User: The target is a phosphotyrosine protein phosphatase I domain-containing protein from the Terrabacteria group.

Target sequence: MMKTVVFLCPHNAAKSVIAKAYFDKLIDEKKLDFVATSSGTEPGKAVSPQVVQLMNEENIDVSHHVPRSVTTEELQSAWKIVSLGCDVNKLGSFREKMEAWDDIPPPSHDLIGARDAIRCRIETLVEEIEPT

Starting minibinder sequence: DELEREIAEAEAEVNREFFRNLPGMHEYLEENPELRAEYRAFVAENGIPEYDEDDDEYVDPEDQAALPFLQRLRRRQLRRLRRRLRRRHRRRHQ

Modelled complex:
Amino acid sequence: MMKTVVFLCPHNAAKSVIAKAYFDKLIDEKKLDFVATSSGTEPGKAVSPQVVQLMNEENIDVSHHVPRSVTTEELQSAWKIVSLGCDVNKLGSFREKMEAWDDIPPPSHDLIGARDAIRCRIETLVEEIEPT
Amino acid sequence: DELEREIAEAEAEVNREFFRNLPGMHEYLEENPELRAEYRAFVAENGIPEYDEDDDEYVDPEDQAALPFLQRLRRRQLRRLRRRLRRRHRRRHQ
């Protein structure tokens, strides 16, 4: 039975895209029975071109991603919701499965720092969910 | 086997060009006489996002509008390329 992690940020154009990319990579490498999605509360028109370039440097192509609105069904079926800068009041009924990462630098100001912080958080999350 | 290798090599070149053009892509498209009209029509149909420099995920609105167009061009090039190589392969093996 596959558990779903939802990575949520406002525009689904930077932080949640980076997070899903690293999560998918680690889950695939470790063959863990998890699935990830990413979505936005106010989705933009496209993934950030700077994020596309950044992830390509690690051979991860996120250029096909189309930002989309989070759905109630997605949140209901989630095992865990990771909030990356969203207004948590809009998600009130799902707070008990939410984990907020409030220490991510703004990608608009420090993209590399945001990427590194997200990667570190993802590595910790995957270590917590790995079987011992 | 040989066909799949030829396709993979050709696709890699298209992808290298795509990623090389990402810096300043909206300017590249506006300055390219062969693409400019199609690009401007695309932007007129799809719009340019509002500017919000205080947004922690801020993306230059013109680059954000340009990325889906450049991706459309990439997909079109890949489809044409695969079709051409498959036709050539069939002719060589008739």

Expert: None of these binders has been made or tested, so all structures and binding effects are predictions.

User: What does L22F/V59F do to the starting binder?

Expert: It is expected to reduce affinity. Binder Leu22, in helix 1, rests against target Val52 and Gln53, while loop residue Val59 grazes target Ser48, Pro49 and Gln50. With both enlarged to phenylalanine, the binder has no reliable placement. Crowding is a possible cause.

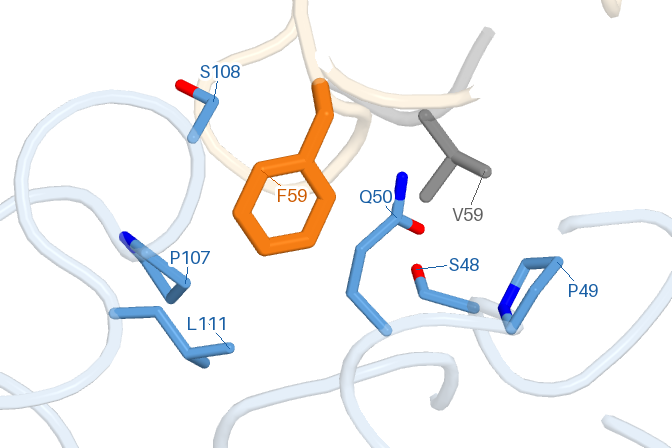
V59F, with the old side chain in gray, the new one in orange and target residues, including Ser48, Pro49 and Gln50, in blue. Dashes in these pictures mark polar contacts in a single prediction; a bond that most other predictions lack is treated as absent in the text.

User: What about D55H/L67M?

Expert: This pair is predicted to destabilize the complex. In the binder loop, Asp55 hydrogen-bonds to target His11 and, through its backbone, to Ser108. Binder Leu67, in helix 4, lies against target Pro49. The variant's pose is uncertain, and either the lost carboxylate or the more flexible methionine could be responsible.

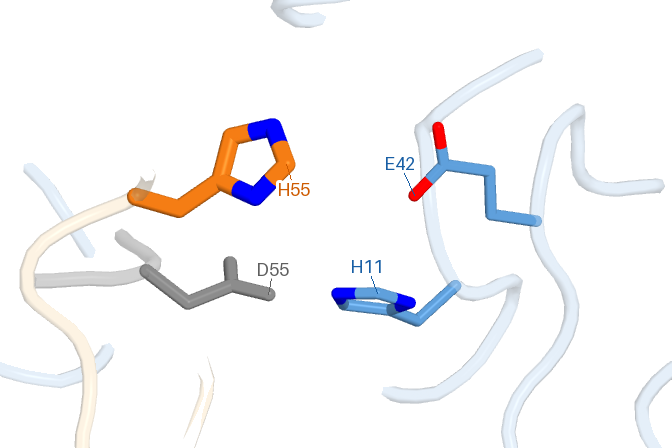
D55H overlaid on the earlier pose, with target His11 and Glu42.

User: How does Y58L/Q71H fare?

Expert: Reduced affinity is expected. The binder's loop residue Tyr58 only brushes target Ser108, but its Gln71, in helix 4, contacts target Ser63 and hydrogen-bonds to His64. A rigid histidine ring may not reproduce that bond, though there is no dependable pose to check.

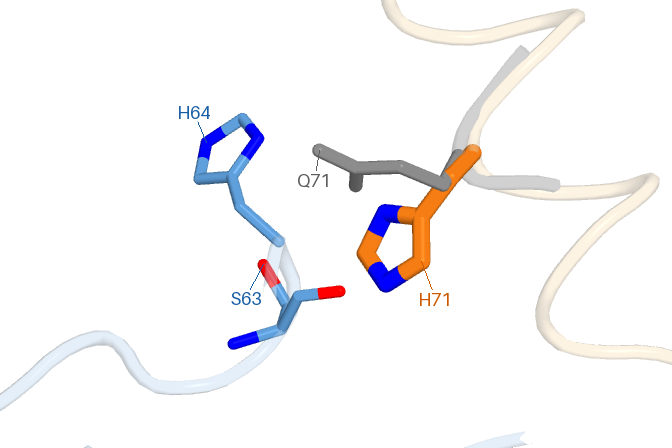
Q71H superimposed on the earlier pose, with target Ser63 and His64.

User: And P49L/Q64K?

Expert: The prediction is a destabilized complex. The binder's own Pro49, in the loop, leans on target Lys45, and its Gln64, in helix 4, lightly touches Lys45 and Ala46. The new contacts are unresolved. Removing proline may loosen the loop, and a lysine could repel target Lys45.

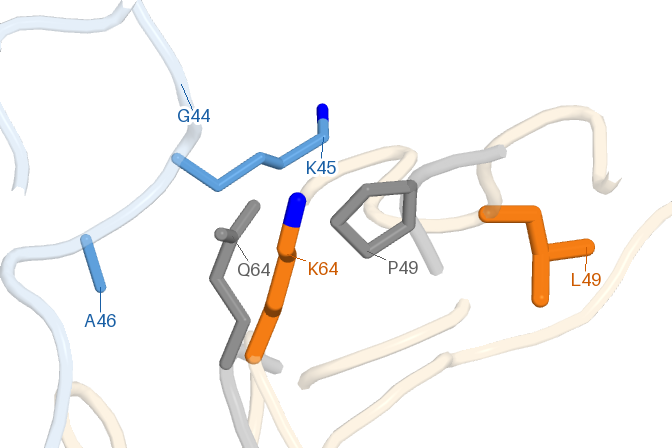
P49L/Q64K laid over the earlier pose, with target Gly44, Lys45 and Ala46.

User: What happens with L22F/Q64E?

Expert: These changes are expected to reduce affinity. Glutamate might seem a good partner for target Lys45, but no trustworthy pose emerges to support a salt bridge. Both variants containing L22F fall behind, hinting that target Val52 and Gln53 suit leucine better, although neither isolates that change.

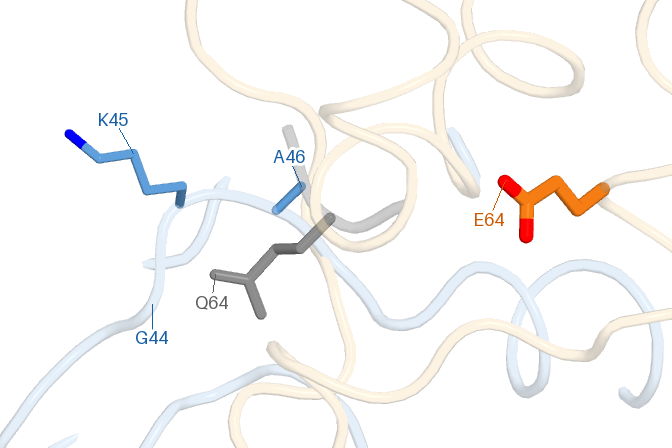
Q64E overlaid on the earlier pose, with target Gly44, Lys45 and Ala46.

User: What if the pair is Q64E/Q71N?

Expert: That is predicted to destabilize the complex. Asparagine keeps the amide of binder Gln71 but is a carbon shorter, so it may not reach target His64. The binder cannot be placed with confidence, and the contacts do not reveal which change is costly.

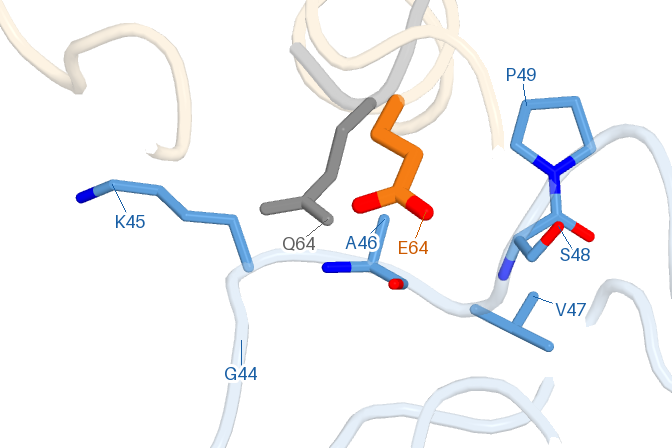
Q64E superimposed on the earlier pose, with target Gly44 through Pro49.

User: What is the effect of F19L/A37E?

Expert: Affinity is expected to be reduced. Binder Phe19, in helix 1, sits against target Val52 and Asn56, whereas Ala37, in binder helix 3, has no consistent target contact. Leucine may cover that surface less fully than the ring, but the variant's placement is unclear.

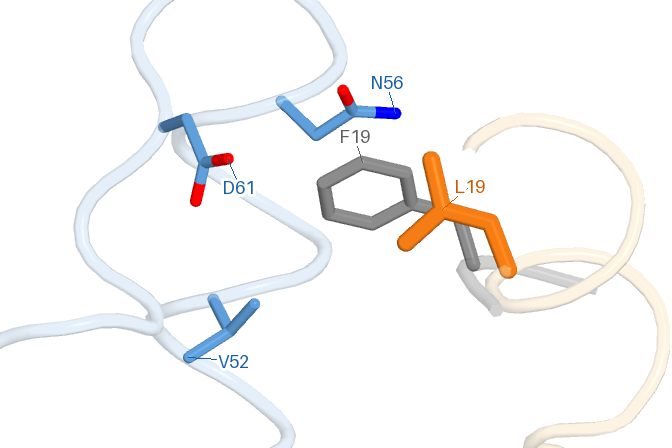
F19L laid over the earlier pose, with target Val52, Asn56 and Asp61.

User: How about D56A/L67R?

Expert: It is predicted to destabilize the complex. Asp56, in the binder loop, forms a salt bridge with target Lys15, touches Pro106 and hydrogen-bonds through its backbone to Ser108. No reliable pose remains. Alanine cannot form that bridge, and binder Arg67 would bring charge to the nonpolar target Pro49, so both changes could contribute.

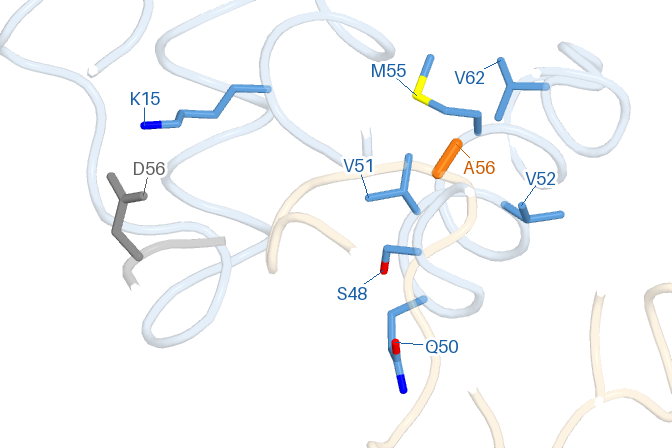
D56A overlaid on the earlier pose, with target residues including Lys15, Ser48 and Gln50.

User: And D56E/R74Y?

Expert: This variant is expected to reduce affinity. Binder Arg74, in helix 4, forms a salt bridge with target Asp61 and a hydrogen bond with Ser63. Tyrosine gives up the positive charge, while binder Glu56 stays acidic but may be too long to meet target Lys15 well. The resulting geometry is uncertain.

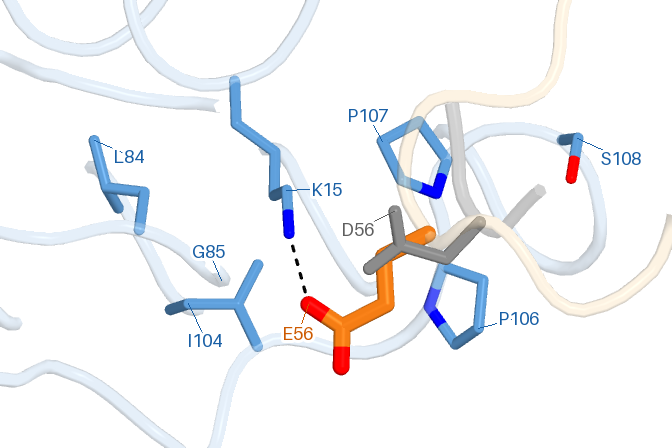
D56E with target residues including Lys15, Pro106 and Ser108.

User: What does F42Y/Q64M do?

Expert: A destabilized complex is predicted, with no settled pose. Binder Phe42, in helix 3, has no lasting contact with the target, and binder Gln64 only skims it. The contacts do not explain this result.

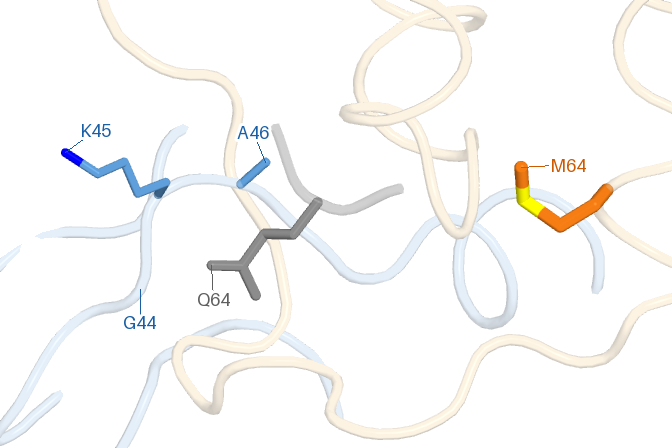
Q64M superimposed on the earlier pose, with target Gly44, Lys45 and Ala46.

User: How does N46H/Y58S compare?

Expert: It is expected to reduce affinity, so the starting sequence remains the best design so far. Binder Asn46 hydrogen-bonds through its backbone to target Lys45, and binder Tyr58 grazes target Ser108. The variant cannot be positioned reliably. Both changes lie in the loop, so they may act by altering its shape.

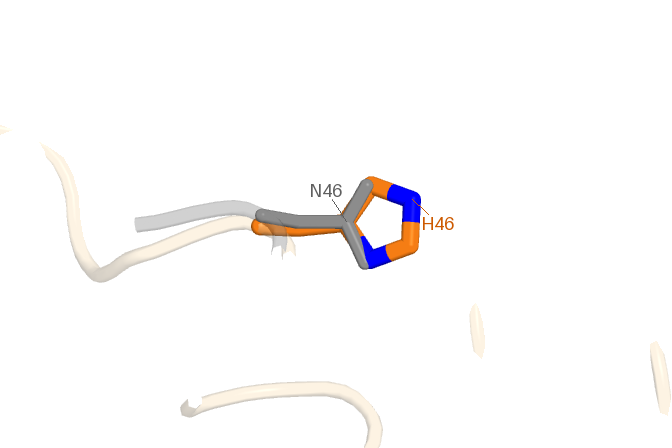
N46H, with no target residue near enough to be drawn.

User: What about G47D/P68I?

Expert: This pair is expected to enhance affinity greatly. In binder helix 4, Pro68 touches target Ala46, whereas Ile68 reaches both Ala46 and Lys45. Asp47, in the binder loop, only brushes target Lys45, as glycine does. Elsewhere, binder Tyr51 gains contact with target His11, while binder Phe19 and Pro23 lose theirs with target Val52 and Gln53, respectively.

Isoleucine plausibly suits alanine's methyl group and lysine's hydrocarbon stem, and aspartate may stiffen the loop or attract the lysine. Neither can be credited alone, and both carry forward in the best design so far.

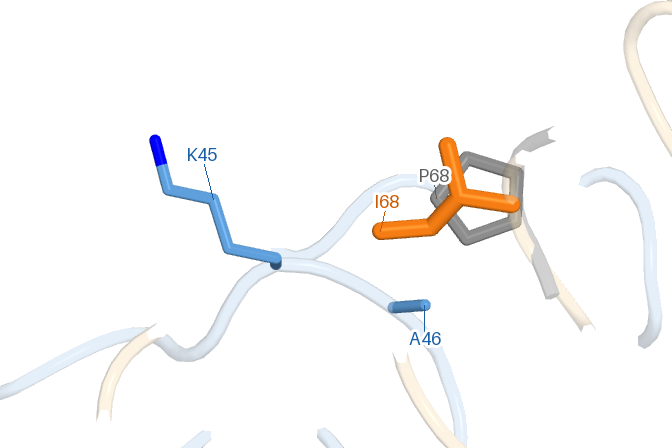
P68I with target Lys45 and Ala46.

User: On that design, what does Q64M/I68L do?

Expert: Predicted affinity is essentially unchanged, and the pair is not kept. In the best design so far, binder Gln64 lies against target Lys45 and hydrogen-bonds to its backbone. Met64 touches target Ala46 instead, and binder Leu68 keeps Ala46 but loses Lys45. Binder Met25 also leaves target Pro49. The new nonpolar contact may offset these losses.

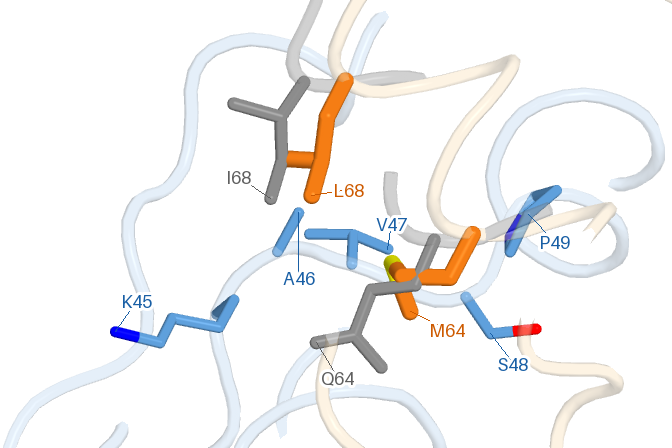
Q64M/I68L with target Lys45 through Pro49.

User: How does F19Y/Y58L fare?

Expert: It is predicted to destabilize the complex severely. Binder Phe19 now rests against target Asn56 and Asp61, and binder Tyr58 still skims target Ser108. The variant has no dependable pose. The added hydroxyl may fit poorly, or the loop may need its aromatic residue, since every variant replacing Tyr58 falls behind.

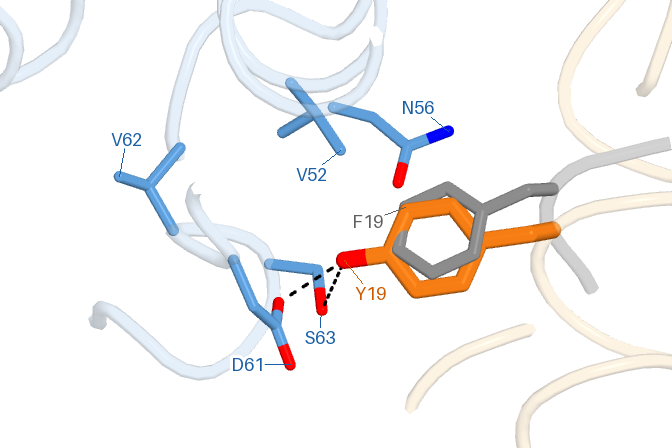
F19Y with target residues including Asn56, Asp61 and Ser63.

User: And P49Q/E57F?

Expert: A large reduction in affinity is expected. Glu57, in the binder loop, nestles among target Cys9, His11, Ala14 and Lys15 and hydrogen-bonds to the backbone of His11 and Lys15. Such a cradle of backbone amides typically suits an anion, and phenylalanine's ring cannot replace those bonds. Changing binder Pro49 may also disturb its contact with target Lys45. Without a reliable new pose, both explanations remain inferences.

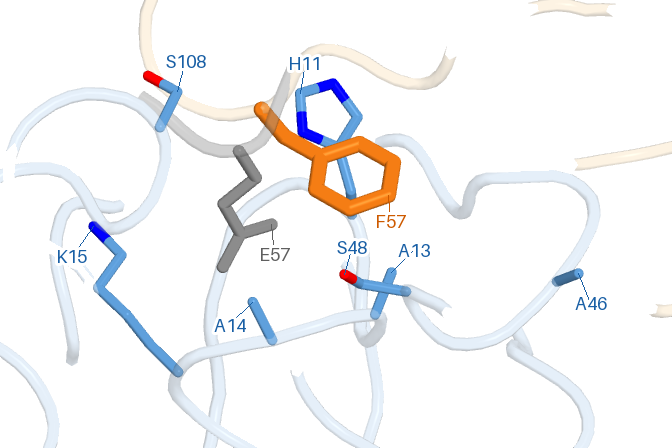
E57F with target residues including His11, Ala14 and Lys15.

User: What happens with D63G/Q71S?

Expert: The changes are predicted to destabilize the complex. Binder Gln71 hydrogen-bonds to target His64 and the backbone of Ser63, while the short Ser71 scarcely reaches Ser63. Binder Asp63 grazes target Pro49 and Gln50, and Gly63 only Pro49. Binder Tyr51 gains contact with target Gly44 and a bond to the Lys45 backbone, apparently too little to compensate. Glycine may also weaken helix 4.

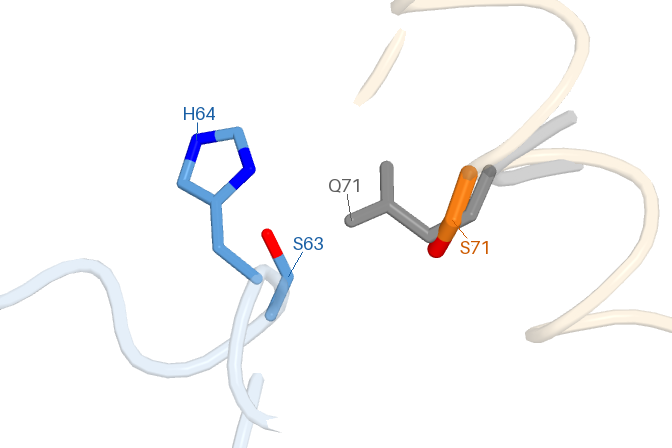
Q71S with target Ser63 and His64.

User: What is the effect of D56L/R75H?

Expert: It is expected to reduce affinity. Binder Leu56 retains contact with target Pro106 and some backbone bonding to Ser108, but loses the salt bridge to Lys15. His75, in binder helix 4, hardly touches target His64, much like the arginine it replaces.

Nearby, binder Asp55 loses its bond to target Ser108, and binder Glu57 loses target Ala14 and its bond to the Lys15 backbone. Binder Phe19, Pro23 and Glu57 gain contacts with target Val52, Gln53 and Pro10, respectively, but the loop's polar network seems to matter more.

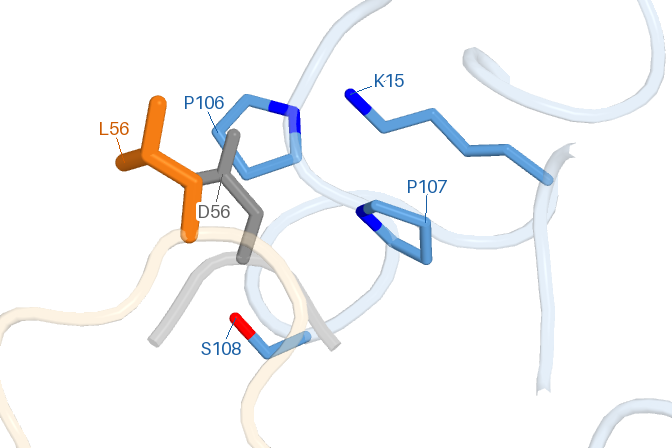
D56L with target Lys15, Pro106, Pro107 and Ser108.

User: How about L67F/Q71N?

Expert: This variant is predicted to stabilize the complex greatly, and both changes are kept. Where binder Leu67 meets only target Pro49, Phe67 spreads across Ala46, Val47, Pro49 and Val52. Binder Asn71 keeps the hydrogen bond to the target Ser63 backbone but loses the packing there and the bond to His64. Binder Arg74 loses its salt bridge to target Asp61.

A broad ring covering a nonpolar patch is a plausible explanation, particularly as Q71N falls behind when paired with Q64E, but no variant isolates L67F.

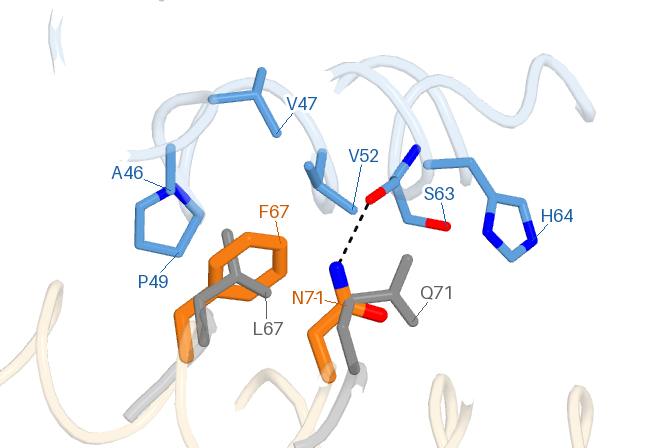
L67F/Q71N with target Ala46, Val47, Pro49, Val52, Ser63 and His64.

User: Which design is best overall?

Expert: The one carrying G47D/L67F/P68I/Q71N. Its interface is confidently modelled, and its changes are expected to enhance affinity greatly over the start.

Final sequence: DELEREIAEAEAEVNREFFRNLPGMHEYLEENPELRAEYRAFVAENDIPEYDEDDDEYVDPEDQAAFIFLNRLRRRQLRRLRRRLRRRHRRRHQ

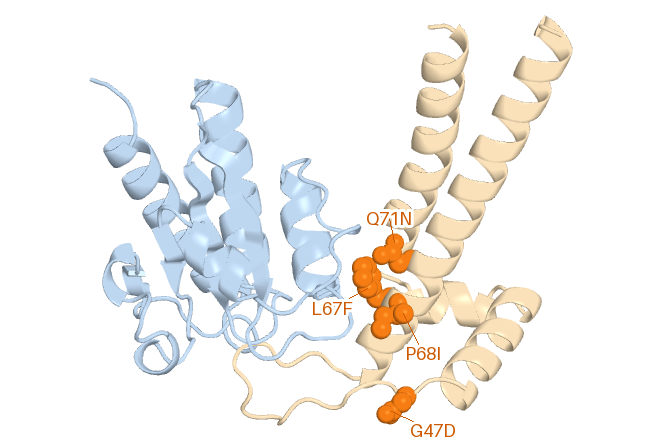
The whole final complex, with the target in pale blue, the binder in pale orange and side chains that differ from the start as orange spheres.

User: What does this target want from a binder?

Expert: The predictions favor an acidic binder loop, with Asp55 bonding to target His11, Asp56 pairing with target Lys15, and Glu57 held by the backbone of target His11, Ala14 and Lys15. The loop's own backbone engages target Ser108.

They also favor nonpolar side chains in helix 4: an aromatic ring at binder position 67 for target Ala46, Val47, Pro49 and Val52, and isoleucine, or perhaps leucine, at binder position 68. In helix 1, binder Phe19 covers target Asn56, Asp61 and Ser63, and binder Leu22 meets target Val52 and Gln53. An amide at binder position 71 and arginine at 74 supply hydrogen bonds to target Ser63.

The predictions disfavor removing the loop's acids, replacing binder Phe19, Pro49 or Tyr58, enlarging Leu22, or putting arginine at position 67. Because the changes all come in pairs, each of these single-position preferences is an inference.